# Designing a minibinder against an ester cyclase

A phenylalanine lies on the β-sheet of this Actinomycetes ester cyclase, with valines and a leucine nearby and charged residues around the rim. A three-helix minibinder of 91 residues faces the site with its second and third helices.

Target: MSTQAKHDGTDAEAVLATAERNKELTRRFYAELVTGPNPDLLEEFVAPDAVDETTAGVNGIEDFRGHLAWIAGSAGKVTATVTDAVADGDRVVAFWRIEGTHTGELFGLPPTGKPFSGYSVSTLTFRDGKIVRYAVLPDRLGILQQLGGLG

Starting binder: NEELRRQAREALRELRRLFRQLEREERAAAGSDEERAEAAAVLMRYAGTLDVLADILENPDNETFLRRAIRIGRRFIRILRRDIREARRRQ

Predicted starting complex, target first:
Amino acid sequence: MSTQAKHDGTDAEAVLATAERNKELTRRFYAELVTGPNPDLLEEFVAPDAVDETTAGVNGIEDFRGHLAWIAGSAGKVTATVTDAVADGDRVVAFWRIEGTHTGELFGLPPTGKPFSGYSVSTLTFRDGKIVRYAVLPDRLGILQQLGGLG
Amino acid sequence: NEELRRQAREALRELRRLFRQLEREERAAAGSDEERAEAAAVLMRYAGTLDVLADILENPDNETFLRRAIRIGRRFIRILRRDIREARRRQ
């Protein structure tokens, strides 16, 4: 009878604990770092050699700093909240909501001053509790629809 | 659990089918070199997300992970369907 599909108990518990830790780190990343944004917290969440695949850059953590600066320049203060996430080992897929005000150029649209919200999807890879690889699929279509930018 | 594995396989098949459809529709809707480059970059990120979800959906180490992955996959299916409709509208 093989109804118990466990690794040795340590392995299975470690996988679950790692997955839950990485999901919690993801929630904090959005709630504490992207919310703001608060770039002073970058080194708490992101490894120095991390790759932000969204920008195709290879400048490590500085690409993340640039991404946060872009958010601040486009939307000023934002709130970011994870709405759902799944983790397997070192990788997390997260859905998250951003709320901001359209105060600078965003997706090619000059500022409208309007509030907006969007549901984005990110993939995060962790090593030793820090992000080493990141990609986001921003809710470009949903945000442009709210701002009158679909022509 | 055989029912969860069946659901995971169905979700993954649908994700793959919809991604290929989105790829076709976005390419058909792009009218300039700039639009083609933007579409390619977005499709790469969809592909990256799909790759992670596929690994989770095909690797049933834990039923809790599988239930969550199915839920996330179905939400991603809805995003793909929305984006396909919008790409068609732009054609």

All structures here are models, and binding effects are predicted from their interfaces, not measured. Each step makes replacements in the current lead, initially the starting binder, and is compared with it.

## 1. I72H and E86K

Problem: What do I72H and E86K, both on helix 3, do to binding?

Solution: Predicted binding is greatly reduced. In the lead, Ile72 rests on the target's Asp84, Ala85, Val86 and Phe95, and Glu86 lies against its Leu141. The variant cannot be placed reliably. Polar histidine may suit that largely greasy patch poorly, though the charge reversal could also contribute.

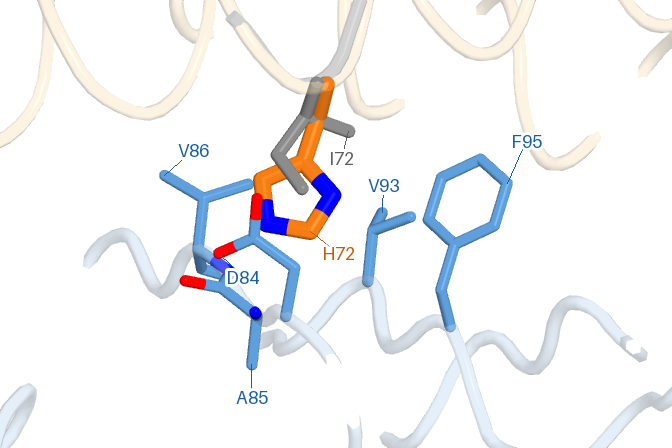
I72H overlaid on the earlier pose near Val86 and Phe95, with the old side chain gray, the new one orange and target residues blue. These views use one predicted model apiece and draw its polar contacts as dashes; the discussion ignores those that don't recur across predictions.

## 2. A69E and E86T

Problem: How does helix 3 take A69E with E86T?

Solution: The predicted effect is strongly negative. Glu69, like alanine, only grazes the target's Val86, and Thr86 still meets its Leu141. Elsewhere, the binder's Leu53 loses target Val93 and Phe65 loses target Ala19, suggesting a disturbed fit.

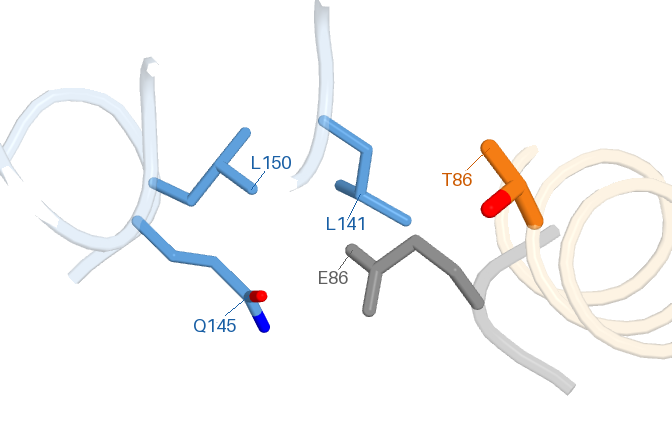
E86T beside the target's Leu141, Gln145 and Leu150.

## 3. E34L and E38I

Problem: What if helix 2 trades acids for hydrocarbons through E34L and E38I?

Solution: The variant is predicted to bind far worse, and has no dependable pose. In the lead, Glu34 makes no lasting contact and Glu38 just brushes the target's Arg140, too little to explain the result.

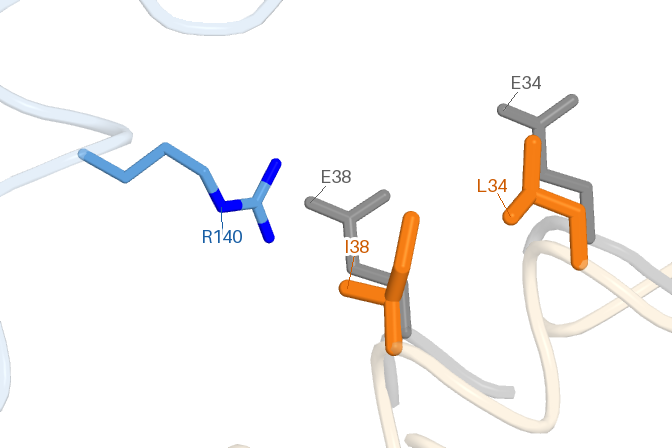
E38I and E34L with the target's Arg140.

## 4. L53Y and I72L

Problem: What comes of L53Y on helix 2 and I72L on helix 3?

Solution: The pair is predicted to weaken binding sharply. The lead's Leu53 covers target Val93, while Ile72 sits by target Val86 and Phe95. With no trustworthy pose, we can only infer that the bulkier tyrosine or the differently branched leucine spoils a close fit.

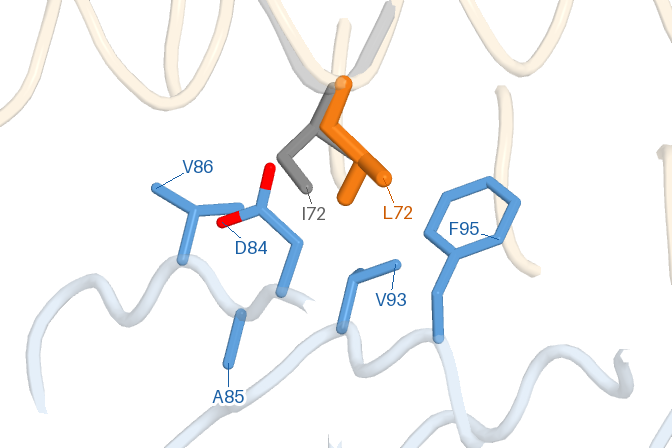
I72L overlaid on the earlier pose near the target's Val86, Val93 and Phe95.

## 5. I56M, F65Y and R68Y

Problem: How do I56M on helix 2 and F65Y and R68Y on helix 3 fare?

Solution: Predicted binding falls steeply. Met56 keeps the target's Val86 and Asp88 and adds its Arg91 and Val93, and Tyr68 stays on Val86. However, Tyr65 leaves the target's Leu16 and Ala19, where phenylalanine nestled. Its hydroxyl may be unwelcome on that nonpolar surface.

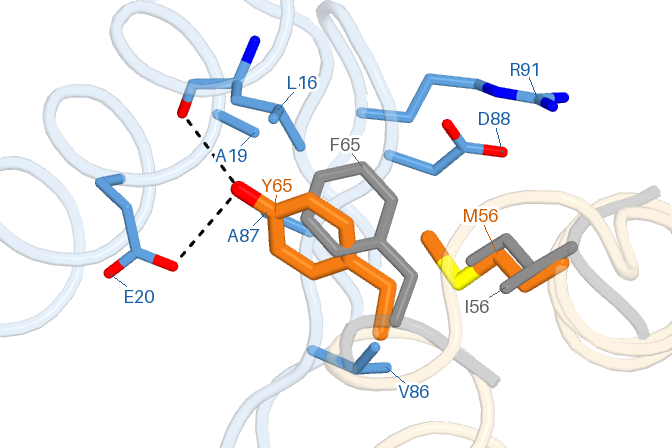
F65Y and I56M among the target's Leu16, Ala19, Val86 and Asp88.

## 6. V42S and R75L

Problem: What follows from V42S on helix 2 and R75L on helix 3?

Solution: This design is predicted to bind much worse. Ser42 gives up valine's faint touch on target Leu137. Leu75 still lies on target Phe95 but cannot make arginine's hydrogen bond to target Thr83, a plausible cost.

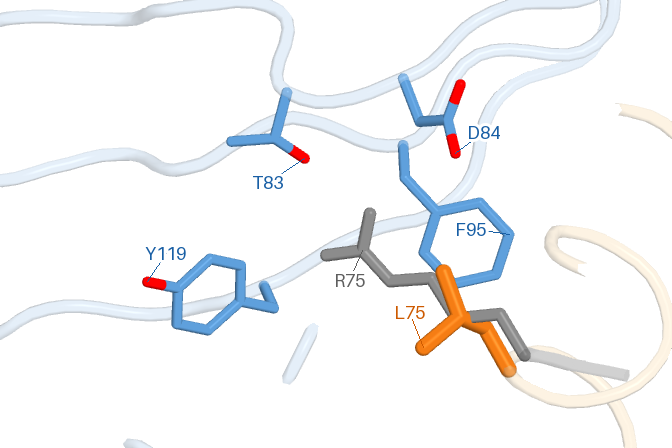
R75L near the target's Thr83, Asp84 and Phe95.

## 7. D61E and R68E

Problem: What about D61E in the loop before helix 3, with R68E on that helix?

Solution: Predicted binding is improved, and this becomes the current lead. The binder's Arg68 sat near the target's Lys23, positive against positive. Glu68 forms a salt bridge there and keeps its contact with target Val86. Residue 61 makes no steady contact before or after, so the charge reversal is the likelier cause.

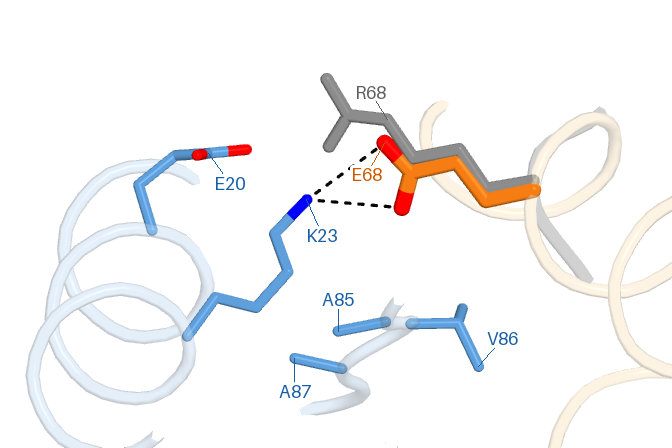
R68E near the target's Glu20, Lys23 and Val86.

## 8. I56E and I72H

Problem: How does the lead respond to I56E and I72H?

Solution: The predicted effect is heavily negative, and no reliable pose emerges. In the lead, both isoleucines touch the target's Val86, and Ile56 also meets its Asp88. Polar replacements probably cover the valine poorly, and Glu56 could repel the aspartate.

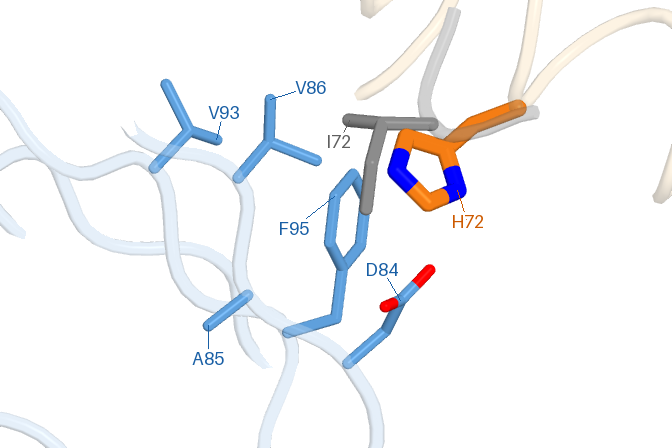
I72H near the target's Ala85, Val86 and Phe95.

## 9. R45M and I79L

Problem: What is the effect of R45M on helix 2 and I79L on helix 3?

Solution: Together they are predicted to strengthen binding, and both are carried forward. Met45 stays on target Leu137, giving up arginine's contact with target Thr54 and hydrogen bond to the target's Val136 backbone. Leu79 leaves target Phe95 and skims Val121. Meanwhile, the binder's Glu61 gains the target's Val15 and Asp88, including a backbone hydrogen bond. Uncharged methionine may suit its leucine neighbour, but the contacts leave the cause unclear.

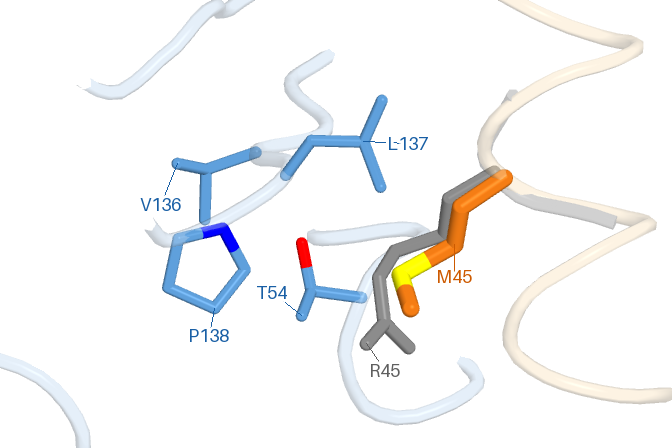
R45M beside the target's Thr54, Val136 and Leu137.

## 10. I56L and E68R

Problem: What happens when I56L accompanies a return to arginine, E68R?

Solution: Predicted binding is sharply reduced. Leu56 touches the target's Val86 and Asp88, as isoleucine does. Arg68, however, turns the salt bridge with target Lys23 back into a like-charge encounter. That agrees with step 7, although the leucine may share responsibility.

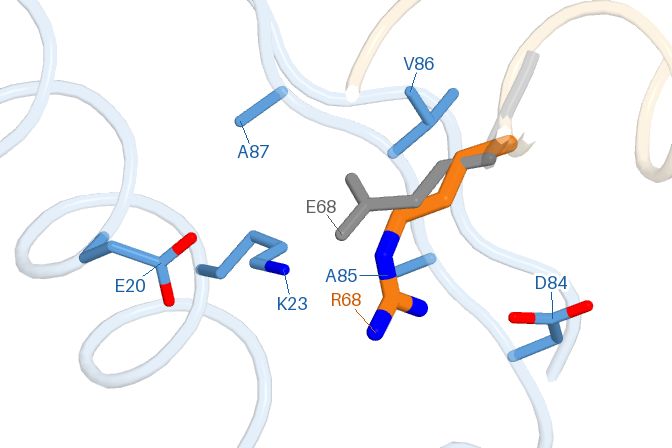
E68R near the target's Glu20, Lys23 and Val86.

## 11. A69Y and R75L

Problem: Where do A69Y and R75L, both on helix 3, take the design?

Solution: It is predicted to bind worse. Tyr69 reaches beyond alanine, lying on target Val86 and hydrogen bonding to the target's Asp88 and Ala87 backbone. But Leu75 again loses target Thr83, Ile56 leaves target Val86, and Phe65 leaves target Ala19. The new ring may be displacing useful packing.

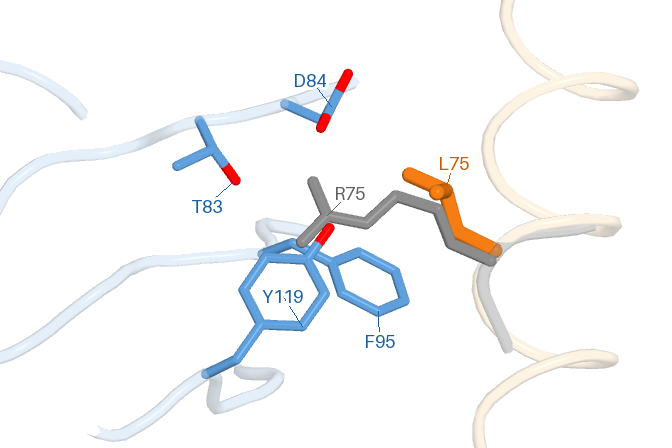
R75L with the target's Thr83, Asp84 and Phe95.

## 12. Y46M and R89Y

Problem: What do Y46M on helix 2 and R89Y on helix 3 bring?

Solution: The predicted effect is negative. Met46 keeps tyrosine's partner, target Leu137, though perhaps covers it less well than a ring. Tyr89 loses arginine's glancing contact with target Leu150, and the binder's Glu61 loses its backbone hydrogen bond to target Asp88.

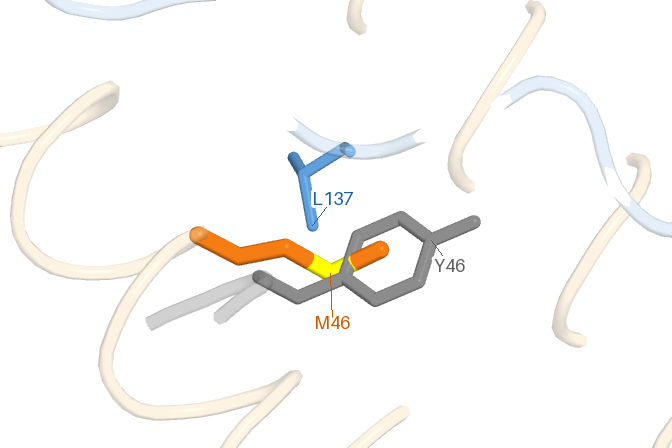
Y46M against the target's Leu137.

## 13. E38V, I56S and P60R

Problem: How do E38V and I56S on helix 2 combine with P60R in the following loop?

Solution: They are predicted to weaken binding greatly. Val38 loses glutamate's salt bridge to target Arg140, and little Ser56 hardly reaches the target's Val86 and Asp88. Arg60 adds a hydrogen bond to the target's Ala87 backbone, apparently too little compensation.

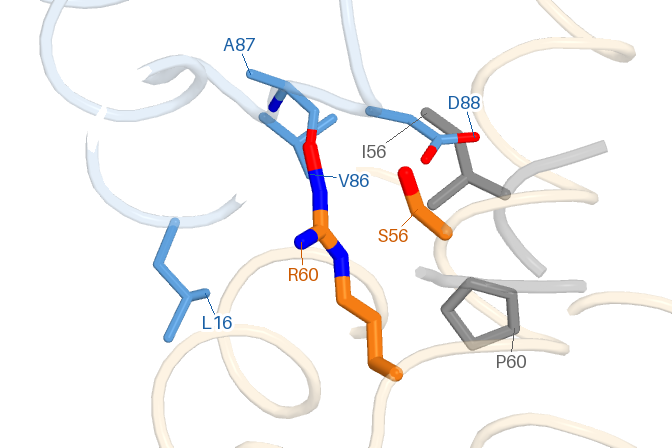
I56S and P60R near the target's Val86, Ala87 and Asp88.

## 14. D55W, E68W and R75V

Problem: What results from making charged positions hydrophobic with D55W, E68W and R75V?

Solution: Predicted binding is far weaker, with no credible pose. The lead's Asp55 pairs with target Arg91, Glu68 with target Lys23, and Arg75 with target Thr83. The replacements cannot reproduce these polar links, and the tryptophans may also crowd the interface.

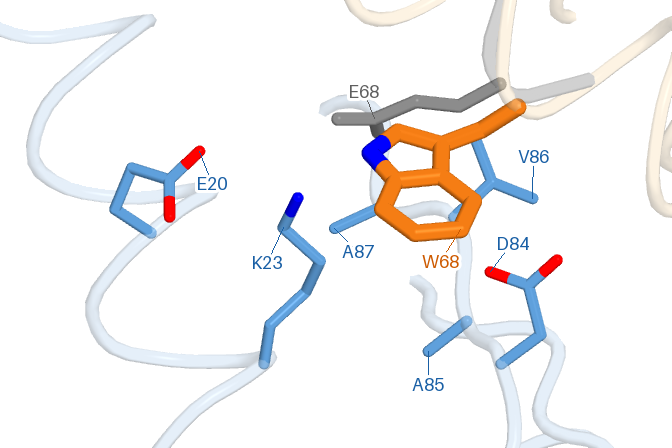
E68W overlaid on the earlier pose near the target's Lys23 and Val86.

## 15. R71D, D83E and E86Y

Problem: How do R71D, D83E and E86Y along helix 3 change things?

Solution: The variant is predicted to bind better and becomes the current lead. Glu86 met only the target's Leu141, whereas Tyr86 spreads across its Arg140, Leu141, Leu144 and Leu150. Glu83, longer than aspartate, forms a salt bridge with target Arg140 despite nearby Asp139, and the binder's Glu26 joins in. These gains seem to outweigh Asp71 losing arginine's salt bridge to target Asp84, though no replacement is tested alone.

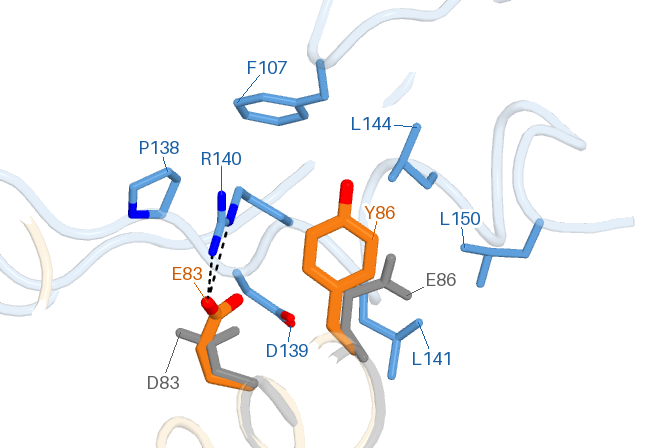
E86Y and D83E near the target's Arg140, Leu141, Leu144 and Leu150, with the old binder overlaid on the new pose.

## 16. Y46M and N59E

Problem: What does Y46M do alongside the loop replacement N59E?

Solution: Predicted binding is reduced. Met46 still touches target Leu137, and residue 59 has no stable contact in either form. The binder's Met45 also loses target Glu53. Taken with step 12, this suggests a preference for tyrosine at 46.

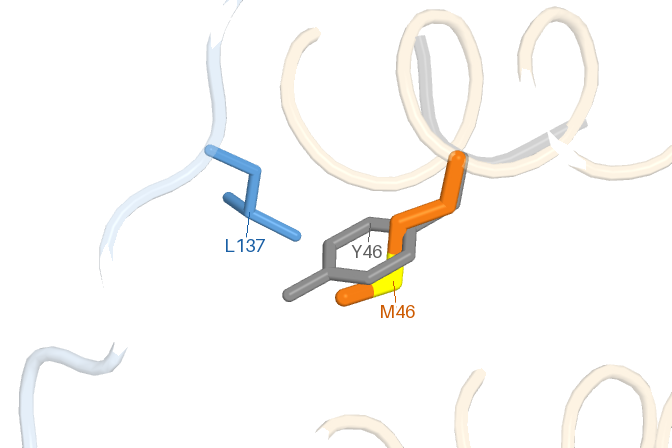
Y46M next to the target's Leu137.

## 17. R5V and R75H

Problem: What is the result of R5V on helix 1 and R75H on helix 3?

Solution: The predicted effect is strongly negative. Residue 5 holds no steady contact either way. His75 keeps target Phe95, but trades arginine's salt bridge to target Asp84 for a hydrogen bond and loses target Thr83. Histidine probably lacks the reach and charge for this spot.

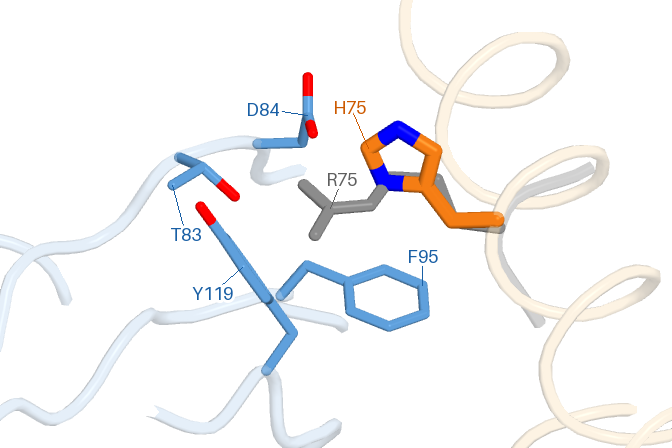
R75H near the target's Thr83, Asp84 and Phe95.

## 18. L53E, F76V and E83M

Problem: How does the lead take L53E on helix 2 with F76V and E83M on helix 3?

Solution: It is predicted to bind far worse, and its placement becomes uncertain. The lead's Leu53 covers target Val93, Phe76 covers target Phe95 and Val121, and Glu83 pairs with target Arg140. Burying a charge, shrinking a side chain and removing a salt bridge could each hurt.

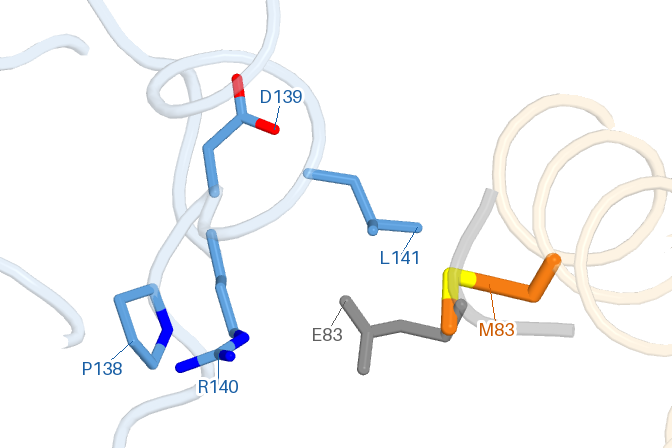
E83M near the target's Asp139, Arg140 and Leu141.

## What this target wants

The best design comes from step 15 and is predicted to bind far better than the start, with a confidently modelled interface. It carries R45M, D61E, R68E, R71D, I79L, D83E and E86Y.

Final binder: NEELRRQAREALRELRRLFRQLEREERAAAGSDEERAEAAAVLMMYAGTLDVLADILENPENETFLREAIDIGRRFIRLLRREIRYARRRQ

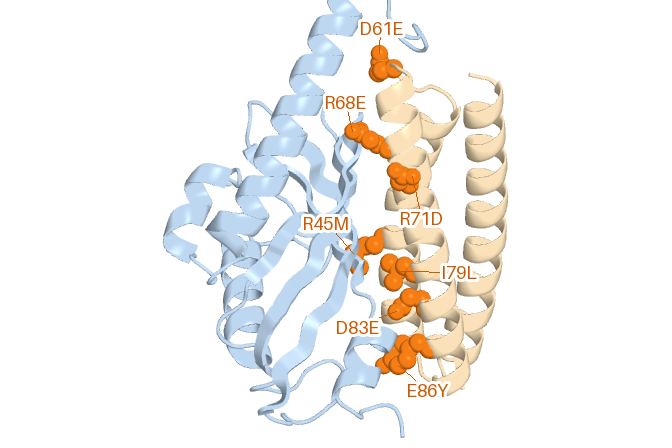
The final complex, with the target pale blue, the binder pale orange and side chains that differ from the start as orange spheres.

The predictions favor a hydrophobic centre: binder Leu53, Ile56, Ile72 and Phe76 over the target's Val86, Val93, Phe95 and Val121. Around it, they favor Phe65 on target Leu16 and Ala19, Met45 and Tyr46 on target Leu137, and Tyr86 across target Leu141, Leu144 and Leu150.

At the rim, they favor matched charges: binder Asp55 with target Arg91, Glu68 with target Lys23, Glu26 and Glu83 with target Arg140, and Arg82 with target Asp139. The binder's long Arg75 serves the target's Thr83, Asp84 and Phe95 at once, while Thr49 hydrogen bonds to target Thr123.

Because replacements always come in groups, single-position lessons remain inferences. Still, the predictions argue against polar residues in the centre, a positive charge facing target Lys23, and shorter side chains at binder position 75. Even swapping leucine for the binder's Ile56 or Ile72 deserves caution.